The target was a GIY-YIG nuclease family protein: MKGIYVLIILVDKNIDVNVGALGKISFKKGLYAYVGSAQNNLEKRVKRHFKKHKRSFWHIDYLLLKTHVKIVKVFYKDAGKAEECRVAEELNRKGAPITGFGSSDCKCKSHLIRIKDYWFLKESMEEMNS

The starting antibody Fv, numbered sequentially along each chain, was: VH: QLQLQESGPGLVKPSETLTLTCTVSGGSVSDNFYDWVWIRQPPGKGLEWIGHILILGITNYNPSLKSRVTVSVDTSKNQFSLKLNSVAATDTALYYCARTGLSSLGNAFDIWGQGTLVTVSS VL: QSALTQPASVSGSPGQSITISCTGTSSDVGDIYSISWYQQHPGKAPELMIYKDSKRLSGVSDRFSGSKSGNTASLTISGLQAEDEADYYCSSPLPDSTSVFGGGTKLTVL

Computed backbone of the complex, before any changes:
């Protein structure tokens, strides 16, 4: 299936991460939302994000490979780029974006946002059974 | 099968703090697919949503009660709790705990406890 | 300030159809929020009947149907039976990550 997804990520202590060309980024303890998409196999893309043995290809890979970082919830929707950008923009308004993270075609500041609540995603997206 | 059971005092004096506990059996309060909810019903009146707790302790509360209410989870006892401060006669109600179901079920309240009556009286 | 408004009571005779309305402000019942419906018999806990506006929970009779148009949701009970006599509540999530119930409707079977 194709679509968009949001990873809810727990960072359970303050950490510093070298994120490729973005350089060193400090992540405060808390919850983060990452917005991504898949053109062909959303389930396979999401399963890749859970792997701890992979080459770092996307910005998010550098974070997810760290100790003290785990995915705690996954939302998904059968939708395209416009909805991906809309979800990212709403998250940017509600939270503290990590500027430049996860570069995309949309105009938002970031696809990785430090958040305090994800309830509004439950209204517009499905939760992935795993 | 998952079941919810409320427990706590049946009688509380005005200005005191009401504490209720909901015991989860046949499942885990830490299950990250579900959220845990308190709802009350004054005698002869309708249902009133009080608040809920999501994973990692995220809480949201009814604005009319927000200044007096706290919902919490005790994972070691497989329980979640309601604390309501400074109770008055208008807090007399049947108190329910419930589960918010999956988003595929529209986040509806799919499992409810039996309810416990709390009377606020001198 | 948002609320879900239901009629206080409705009545019907056995075999008839009745409809219970649930009306909110356009922002609360509108395009993105799912309405659920609950049945409560006297002395019992509420039970989920309808979710996502129109979907019946497994085991719920197909005499119960839900719909939504604009900011009004409806629960329709066809082939009314004595055991349908109960209180009925609608519920919706709200934009502030809370939820609300309608005021409830007492259904009397004549």
């Amino acid at each position: 299936m194709k679509g968009i997804y949001v990873l809810i990520i727990l960072v359970d202590k303050n950490i510093d991460v070298n994120v490729g060309a973005l350089g060193k980024i400090s992540f405060k303890k808390g919850l983060y939302a990452y917005v991504g998409s898949a053109q062909n196999n959303l389930e396979k893309r999401v399963k890749r994000h859970f792997k701890k043995h992979k080459r770092s290809f996307w910005h998010i890979d550098y974070l997810l490979l760290k100790t003290h970082v785990k995915i705690v919830k996954v939302f998904y929707k059968d939708a395209g780029k416009a909805e991906e950008c809309r979800v990212a923009e709403e998250l940017n308004r509600k939270g503290a974006p990590i500027t430049g993270f996860g570069s995309s075609d949309c105009k938002c500041k970031s696809h990785l946002i430090r958040i305090k609540d994800y309830w509004f995603l439950k209204e517009s997206m499905e939760e992935m059974n795993s | 099968q998952l079941q919810l059971q409320e427990s706590g005092p049946g009688l509380v004096k005005p200005s005191e703090t009401l504490t209720l506990t909901c015991t989860v059996s046949g499942g885990s309060v830490s299950d990250n697919f579900y959220d845990w909810v308190w709802i009350r019903q004054p005698p002869g009146k309708g249902l009133e949503w009080i608040g809920h707790i999501l994973i990692l302790g995220i809480t949201n509360y009814n604005p009319s009660l927000k200044s007096r209410v706290t919902v919490s989870v005790d994972t070691s006892k497989n329980q979640f709790s309601l604390k309501l401060n400074s109770v008055a006669a208008t807090d007399t109600a049947l108190y329910y705990c419930a589960r918010t179901g999956l988003s595929s079920l529209g986040n509806a309240f799919d499992i409810w406890g039996q309810g416990t009556l709390v009377t606020v009286s001198s | 300030q948002s609320a879900l408004t239901q009629p206080a009571s409705v009545s019907g005779s056995p075999g008839q159809s009745i409809t219970i309305s649930c009306t909110g402000t356009s922002s609360d019942v509108g395009d993105i929020y799912s309405i659920s419906w609950y049945q409560q018999h006297p002395g019992k806990a509420p039970e989920l009947m309808i979710y996502k506006d129109s979907k019946r929970l497994s085991g719920v009779s197909d005499r119960f149907s839900g719909s939504k148009s604009g900011n009004t949701a409806s629960l329709t009970i066809s082939g009314l039976q004595a055991e349908d006599e109960a209180d009925y509540y609608c519920s919706s999530p709200l934009p502030d990550s809370t939820s609300v119930f309608g005021g409830g409707t007492k259904l009397t079977v004549l």

However plausible they look, all the structures and binding effects here were computed, not measured.

In round 1, with proline in place of light-chain Ser34, the binder showed a predicted loss in affinity against the starting design, which remained the parent sequence. This CDR-L1 serine had only grazed target Glu123, and the variant could not be placed reliably on the target. Proline restricts the backbone and removes its amide hydrogen, so it may have distorted the loop.

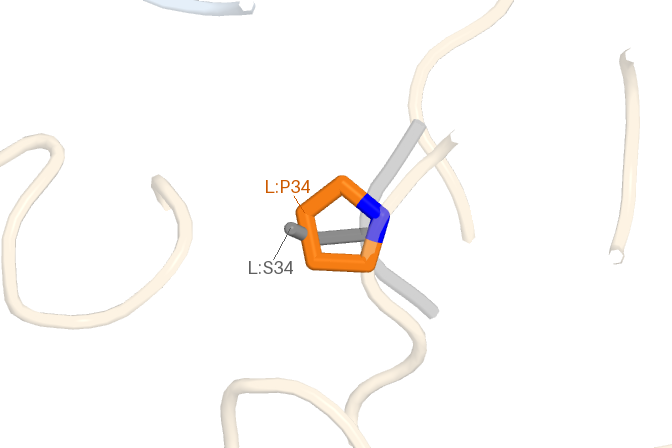
Proline (orange) in place of light-chain Ser34 (gray), with no target residue (blue in other close-ups) near enough to draw. In every panel, a dashed line is a polar contact in that particular model; some don't hold up in repeat predictions, and the text doesn't count them.

In round 2, the variant with glutamine in place of heavy-chain Leu56 and phenylalanine in place of heavy-chain Ser103 was predicted to perform far worse than the parent sequence. Leu56, in CDR-H2, had rested against target Leu10 and Leu31, while Ser103, in CDR-H3, had hydrogen-bonded with target Glu127. Phenylalanine adds bulk and lacks serine's hydroxyl, but no trustworthy pose emerged, and neither substitution could be blamed separately.

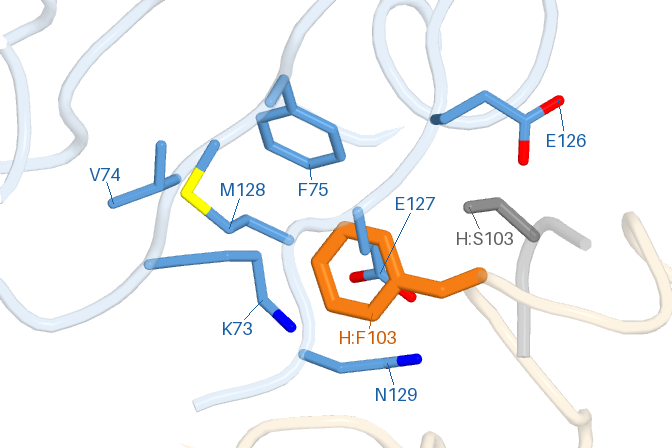
Phenylalanine in place of heavy-chain Ser103, shown with target Phe75, Glu126 and Glu127.

In round 3, tyrosine in place of heavy-chain Phe33 and threonine in place of heavy-chain Ser103 were together expected to weaken binding. Phe33, in CDR-H1, had lain against target Met128 and Asn129. These substitutions added only a hydroxyl and a methyl group, so space may have been tight at one site or both, though the new contacts were uncertain.

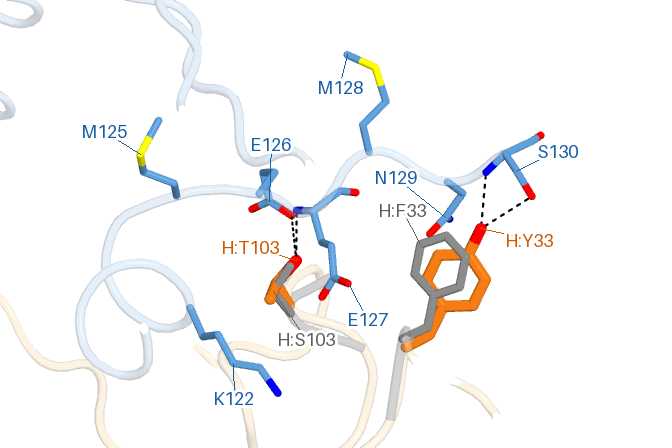
Tyrosine in place of heavy-chain Phe33 and threonine in place of heavy-chain Ser103, near target Glu127, Met128 and Asn129.

Round 4 put tryptophan in place of heavy-chain Gly101 and glutamate in place of light-chain Ile32, and there was reason to expect much weaker binding. Gly101 (CDR-H3) had just brushed target Lys122, and Ile32 (CDR-L1) target Glu123. The variant had no dependable pose. Tryptophan could have crowded its loop, or the new glutamate could have been repelled by the target's.

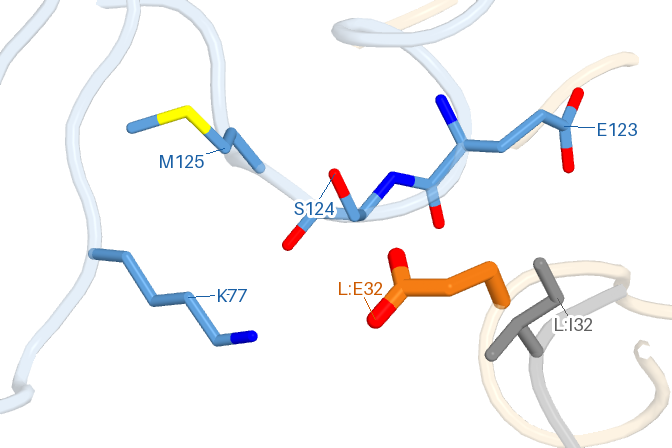
Glutamate in place of light-chain Ile32, shown with target Lys77, Glu123 and Ser124.

Given tyrosine in place of heavy-chain Phe33 and glycine in place of heavy-chain Ser103 in round 5, the binder was predicted to bind far worse. Its placement was unclear, but glycine could not have supplied serine's side-chain hydrogen bond to the backbone of target Glu127. Tyrosine may also have disturbed the packing against target Met128 and Asn129.

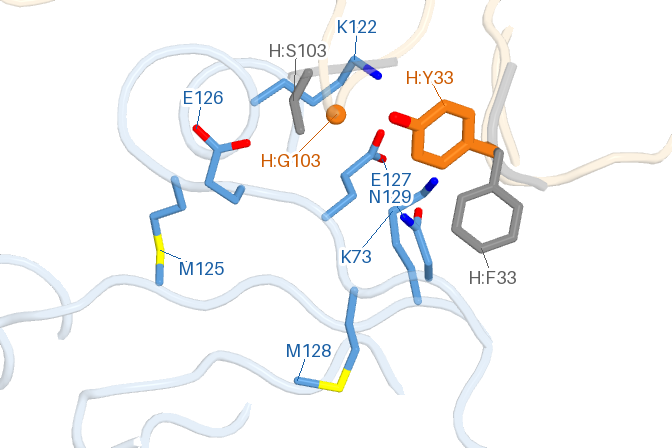
Tyrosine in place of heavy-chain Phe33 and glycine in place of heavy-chain Ser103, shown with target Glu127, Met128 and Asn129.

In round 6, modeling suggested that, with only glycine in place of heavy-chain Ser103, the binder lost affinity. There was again no reliable pose, but the missing hydroxyl beside target Glu127 or a floppier loop could explain it. The loss was smaller than in round 5, suggesting that the tyrosine had added a cost there.

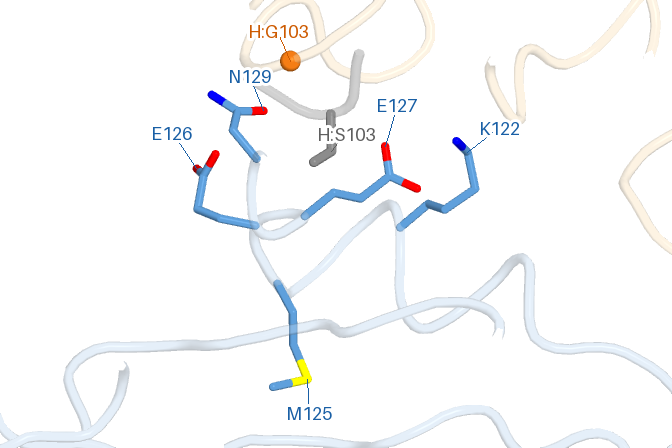
Glycine in place of heavy-chain Ser103, shown with target Lys122, Glu126 and Glu127.

After round 7 put glycine in place of heavy-chain Leu56, the binder showed a large predicted gain in affinity and became the parent sequence. Leucine's packing against target Leu10 and Leu31 shrank to a glancing contact with Leu31. Meanwhile heavy-chain Asn32 settled against target Val72 and heavy-chain Ile58 against target Lys116, and heavy-chain Asn60 lost its hydrogen bond to target Asp117. Giving up hydrophobic contact is usually costly, so glycine's small size or backbone freedom probably let the neighboring residues sit better.

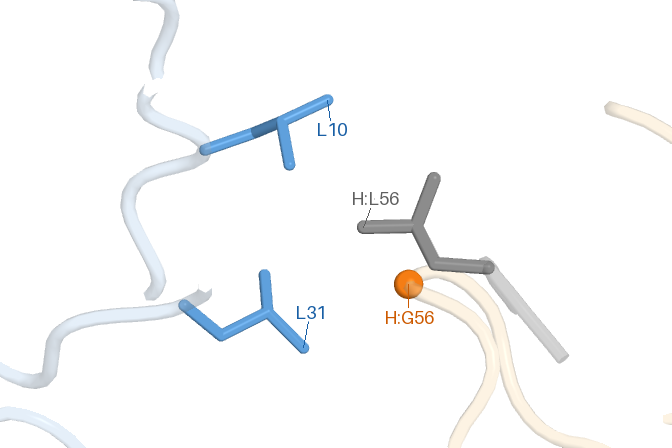
Glycine in place of heavy-chain Leu56, near target Leu10 and Leu31.

In round 8, the variant with tryptophan in place of heavy-chain Leu54 and lysine in place of heavy-chain Ser103 performed far worse than the new parent in the predictions. Leu54, in CDR-H2, had nestled against target Tyr118 and Trp119, and Ser103 had bonded with target Glu127. Either larger side chain may have failed to fit, but there was no credible pose to check.

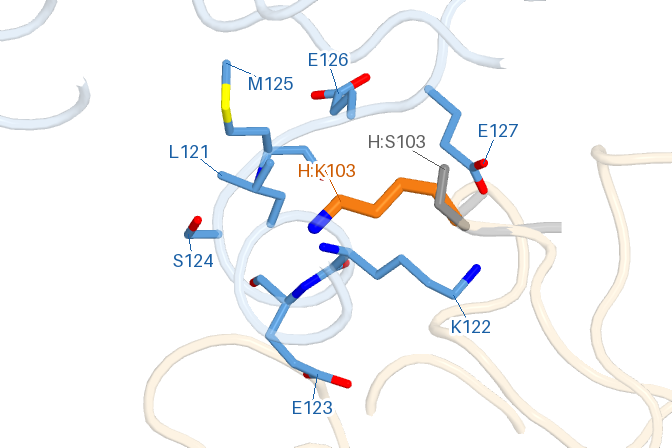
Lysine in place of heavy-chain Ser103, shown with target Lys122, Glu126 and Glu127.

In round 9, glutamine in place of heavy-chain Phe33 and glutamate in place of heavy-chain Asn107 were expected to weaken binding greatly. In this parent, Phe33 contacted target Asn129 and Ser130, while Asn107, in CDR-H3, lay against target Trp119 and hydrogen-bonded to target Lys122 and Glu123. The new arrangement was unresolved. Plausible costs were losing an aromatic ring and replacing a hydrogen-bond donor with a negative charge beside an acidic residue.

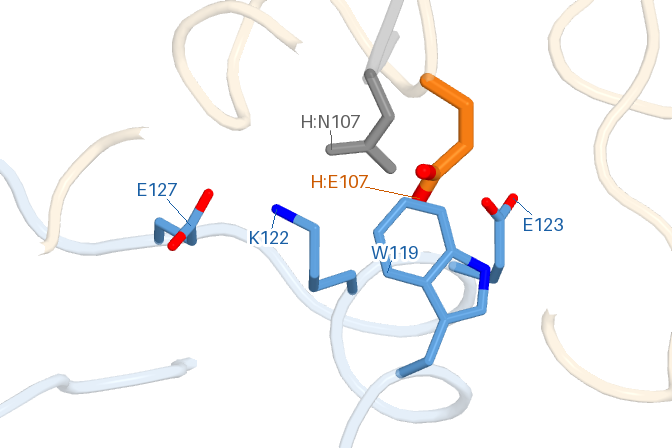
Glutamate in place of heavy-chain Asn107, shown with target Trp119, Lys122 and Glu123.

Round 10 put valine in place of heavy-chain Ile55 and lysine in place of heavy-chain Ile58, both in CDR-H2, and there was reason to expect much stronger binding. Valine kept the packing and backbone hydrogen bond with target Tyr118 and also reached target Val72 and Lys73. Lysine stayed against target Leu31 and Lys116 but let go of Asp117 and Tyr118. Heavy-chain Asp35 gained packing and a hydrogen bond with target Tyr118, although CDR-H3 lost some contacts. The fit around that tyrosine may have improved, but the credit belonged to the pair, and both were carried forward.

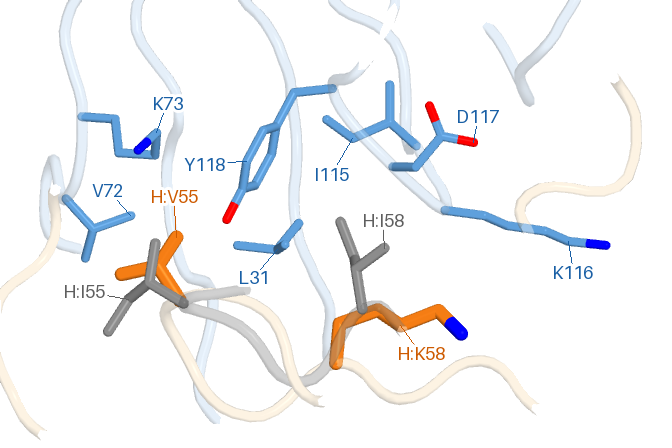
Valine in place of heavy-chain Ile55 and lysine in place of heavy-chain Ile58, near target Leu31, Val72, Lys116 and Tyr118.

Given arginine in place of light-chain Gly30 in round 11, the binder was predicted to bind far worse. Neither residue made steady contact with the target from this CDR-L1 position. Elsewhere, heavy-chain Phe33 and Lys58 traded some contacts for others, and heavy-chain Asp35 stopped packing against target Tyr118. Those indirect shifts did not clearly explain so large a loss.

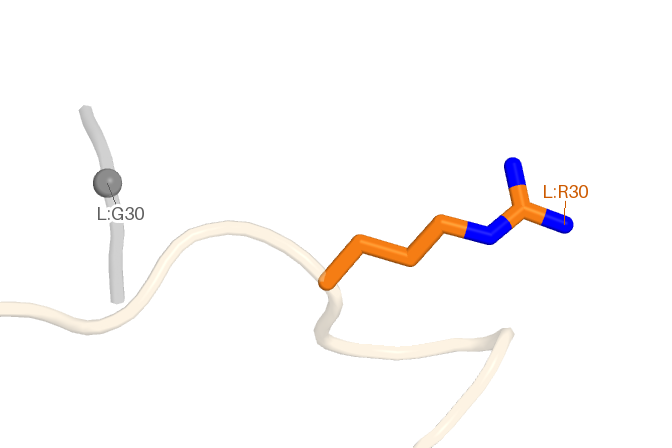
Arginine in place of light-chain Gly30, with no target residue close enough to draw.

In round 12, modeling suggested that, with glycine in place of heavy-chain Ser103 in the current parent, the binder lost a great deal of affinity. Here the serine had touched target Lys122 and hydrogen-bonded to target Glu127. The variant could not be positioned with confidence, but the result supported the inference that this serine helped anchor CDR-H3.

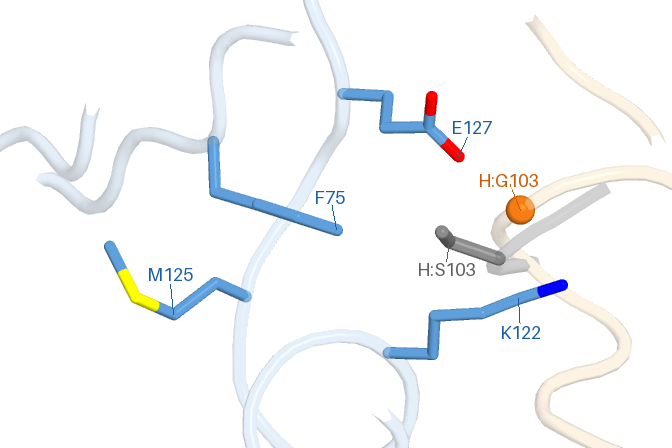
Glycine in place of heavy-chain Ser103, shown with target Phe75, Lys122 and Glu127.

After round 13 put valine in place of heavy-chain His52 and arginine in place of light-chain Gly30, the binder showed a predicted gain in affinity, and both substitutions entered the parent sequence. Valine, in CDR-H2, lay against target Trp119 as histidine had. The arginine now packed against target Arg93 and hydrogen-bonded to it through its own backbone, despite their like charges. Light-chain Asp31 took over from Asp28 as salt-bridge partner to target Arg93. Light-chain Tyr33 gained contact with target Glu123, while light-chain Ile32 left target Phe120.

Only the valine separated this variant from that of round 11, so it made the difference, perhaps by letting the Fv settle into a slightly different position. It was never tried without the arginine, whose own contribution here remained unknown.

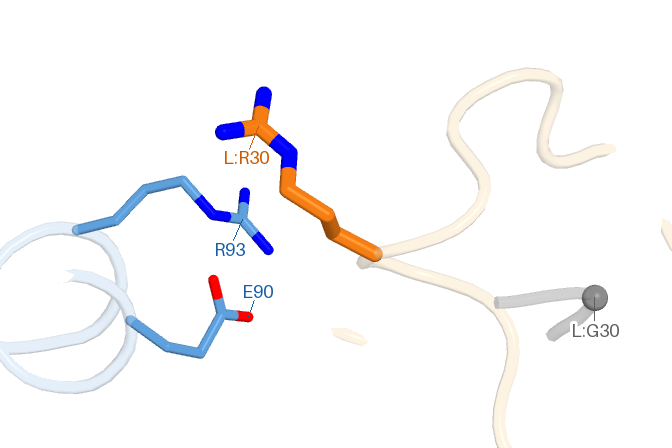
Arginine in place of light-chain Gly30, shown with target Glu90 and Arg93.

In round 14, the variant with isoleucine in place of heavy-chain Asn107 and asparagine in place of light-chain Tyr33 was computed to perform far worse than the parent sequence. Isoleucine packed against target Trp119, Lys122 and Glu123 but lacked Asn107's hydrogen bonds to Glu123 and the Trp119 backbone. Tyr33, in CDR-L1, had hydrogen-bonded to target Lys94 and leaned on target Trp119 and Glu123, whereas its shorter replacement scarcely reached Glu123. New hydrogen bonds from heavy-chain Asp35 and Thr100 apparently did not offset the combined losses.

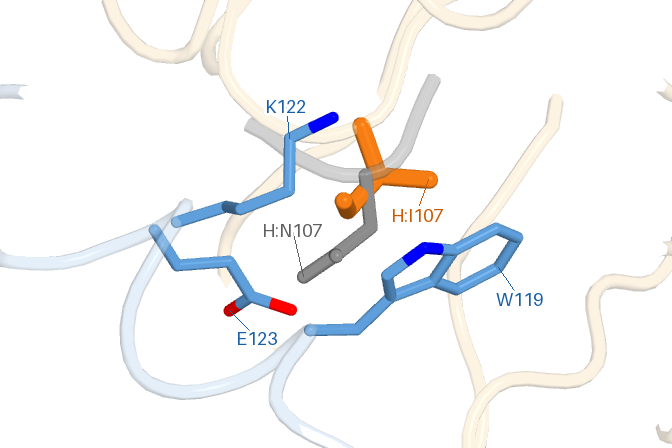
Isoleucine in place of heavy-chain Asn107, near target Trp119, Lys122 and Glu123.

In round 15, tyrosine in place of heavy-chain Val52 was expected to weaken binding, and valine stayed. Both side chains contacted target Trp119, but with tyrosine, heavy-chain Lys58 lost its packing against target Lys116, as did light-chain Arg30 against target Arg93. Since valine had also outranked histidine, a compact aliphatic group seemed to suit this spot better than a ring.

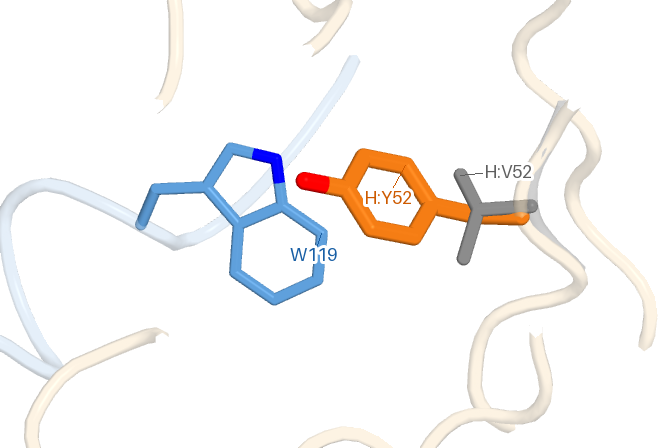
Tyrosine in place of heavy-chain Val52, near target Trp119.

The best design overall came from round 13. It carried heavy-chain Val52, Val55, Gly56 and Lys58 plus light-chain Arg30, had a confidently modeled interface, and was predicted to bind far better than the start.

Its sequence was: VH: QLQLQESGPGLVKPSETLTLTCTVSGGSVSDNFYDWVWIRQPPGKGLEWIGVILVGGKTNYNPSLKSRVTVSVDTSKNQFSLKLNSVAATDTALYYCARTGLSSLGNAFDIWGQGTLVTVSS VL: QSALTQPASVSGSPGQSITISCTGTSSDVRDIYSISWYQQHPGKAPELMIYKDSKRLSGVSDRFSGSKSGNTASLTISGLQAEDEADYYCSSPLPDSTSVFGGGTKLTVL

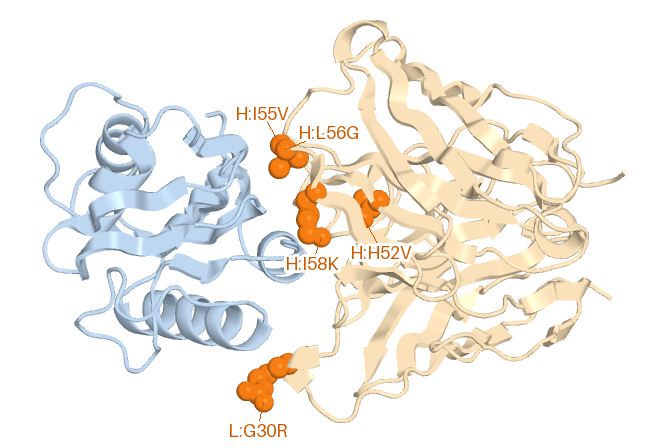
The whole final complex, with the target pale blue, the binder pale orange and the side chains that differ from the start as orange spheres.

Overall, the predictions favored a binder built around target Tyr118 and Trp119, with aliphatic heavy-chain Val52, Leu54 and Val55 against those rings and glycine at heavy-chain position 56. Heavy-chain Val55 and Lys58 were supported only as a pair. Around that core, the favored design supplied polar partners: heavy-chain Asp35 for target Tyr118 and Lys122, heavy-chain Ser103 for target Glu127, and heavy-chain Asn107 for target Trp119 and Glu123. Heavy-chain Phe33 and light-chain Tyr33 added aromatic packing, and light-chain Asp31 balanced the charge of target Arg93.

The predictions argued against rings at heavy-chain position 52, proline at light-chain position 34, light-chain Arg30 alongside heavy-chain His52, and replacing heavy-chain Ser103. They also leaned toward leaving heavy-chain Phe33, Leu54, Gly101 and Asn107 and light-chain Ile32 and Tyr33 alone, though each was only ever changed together with another position.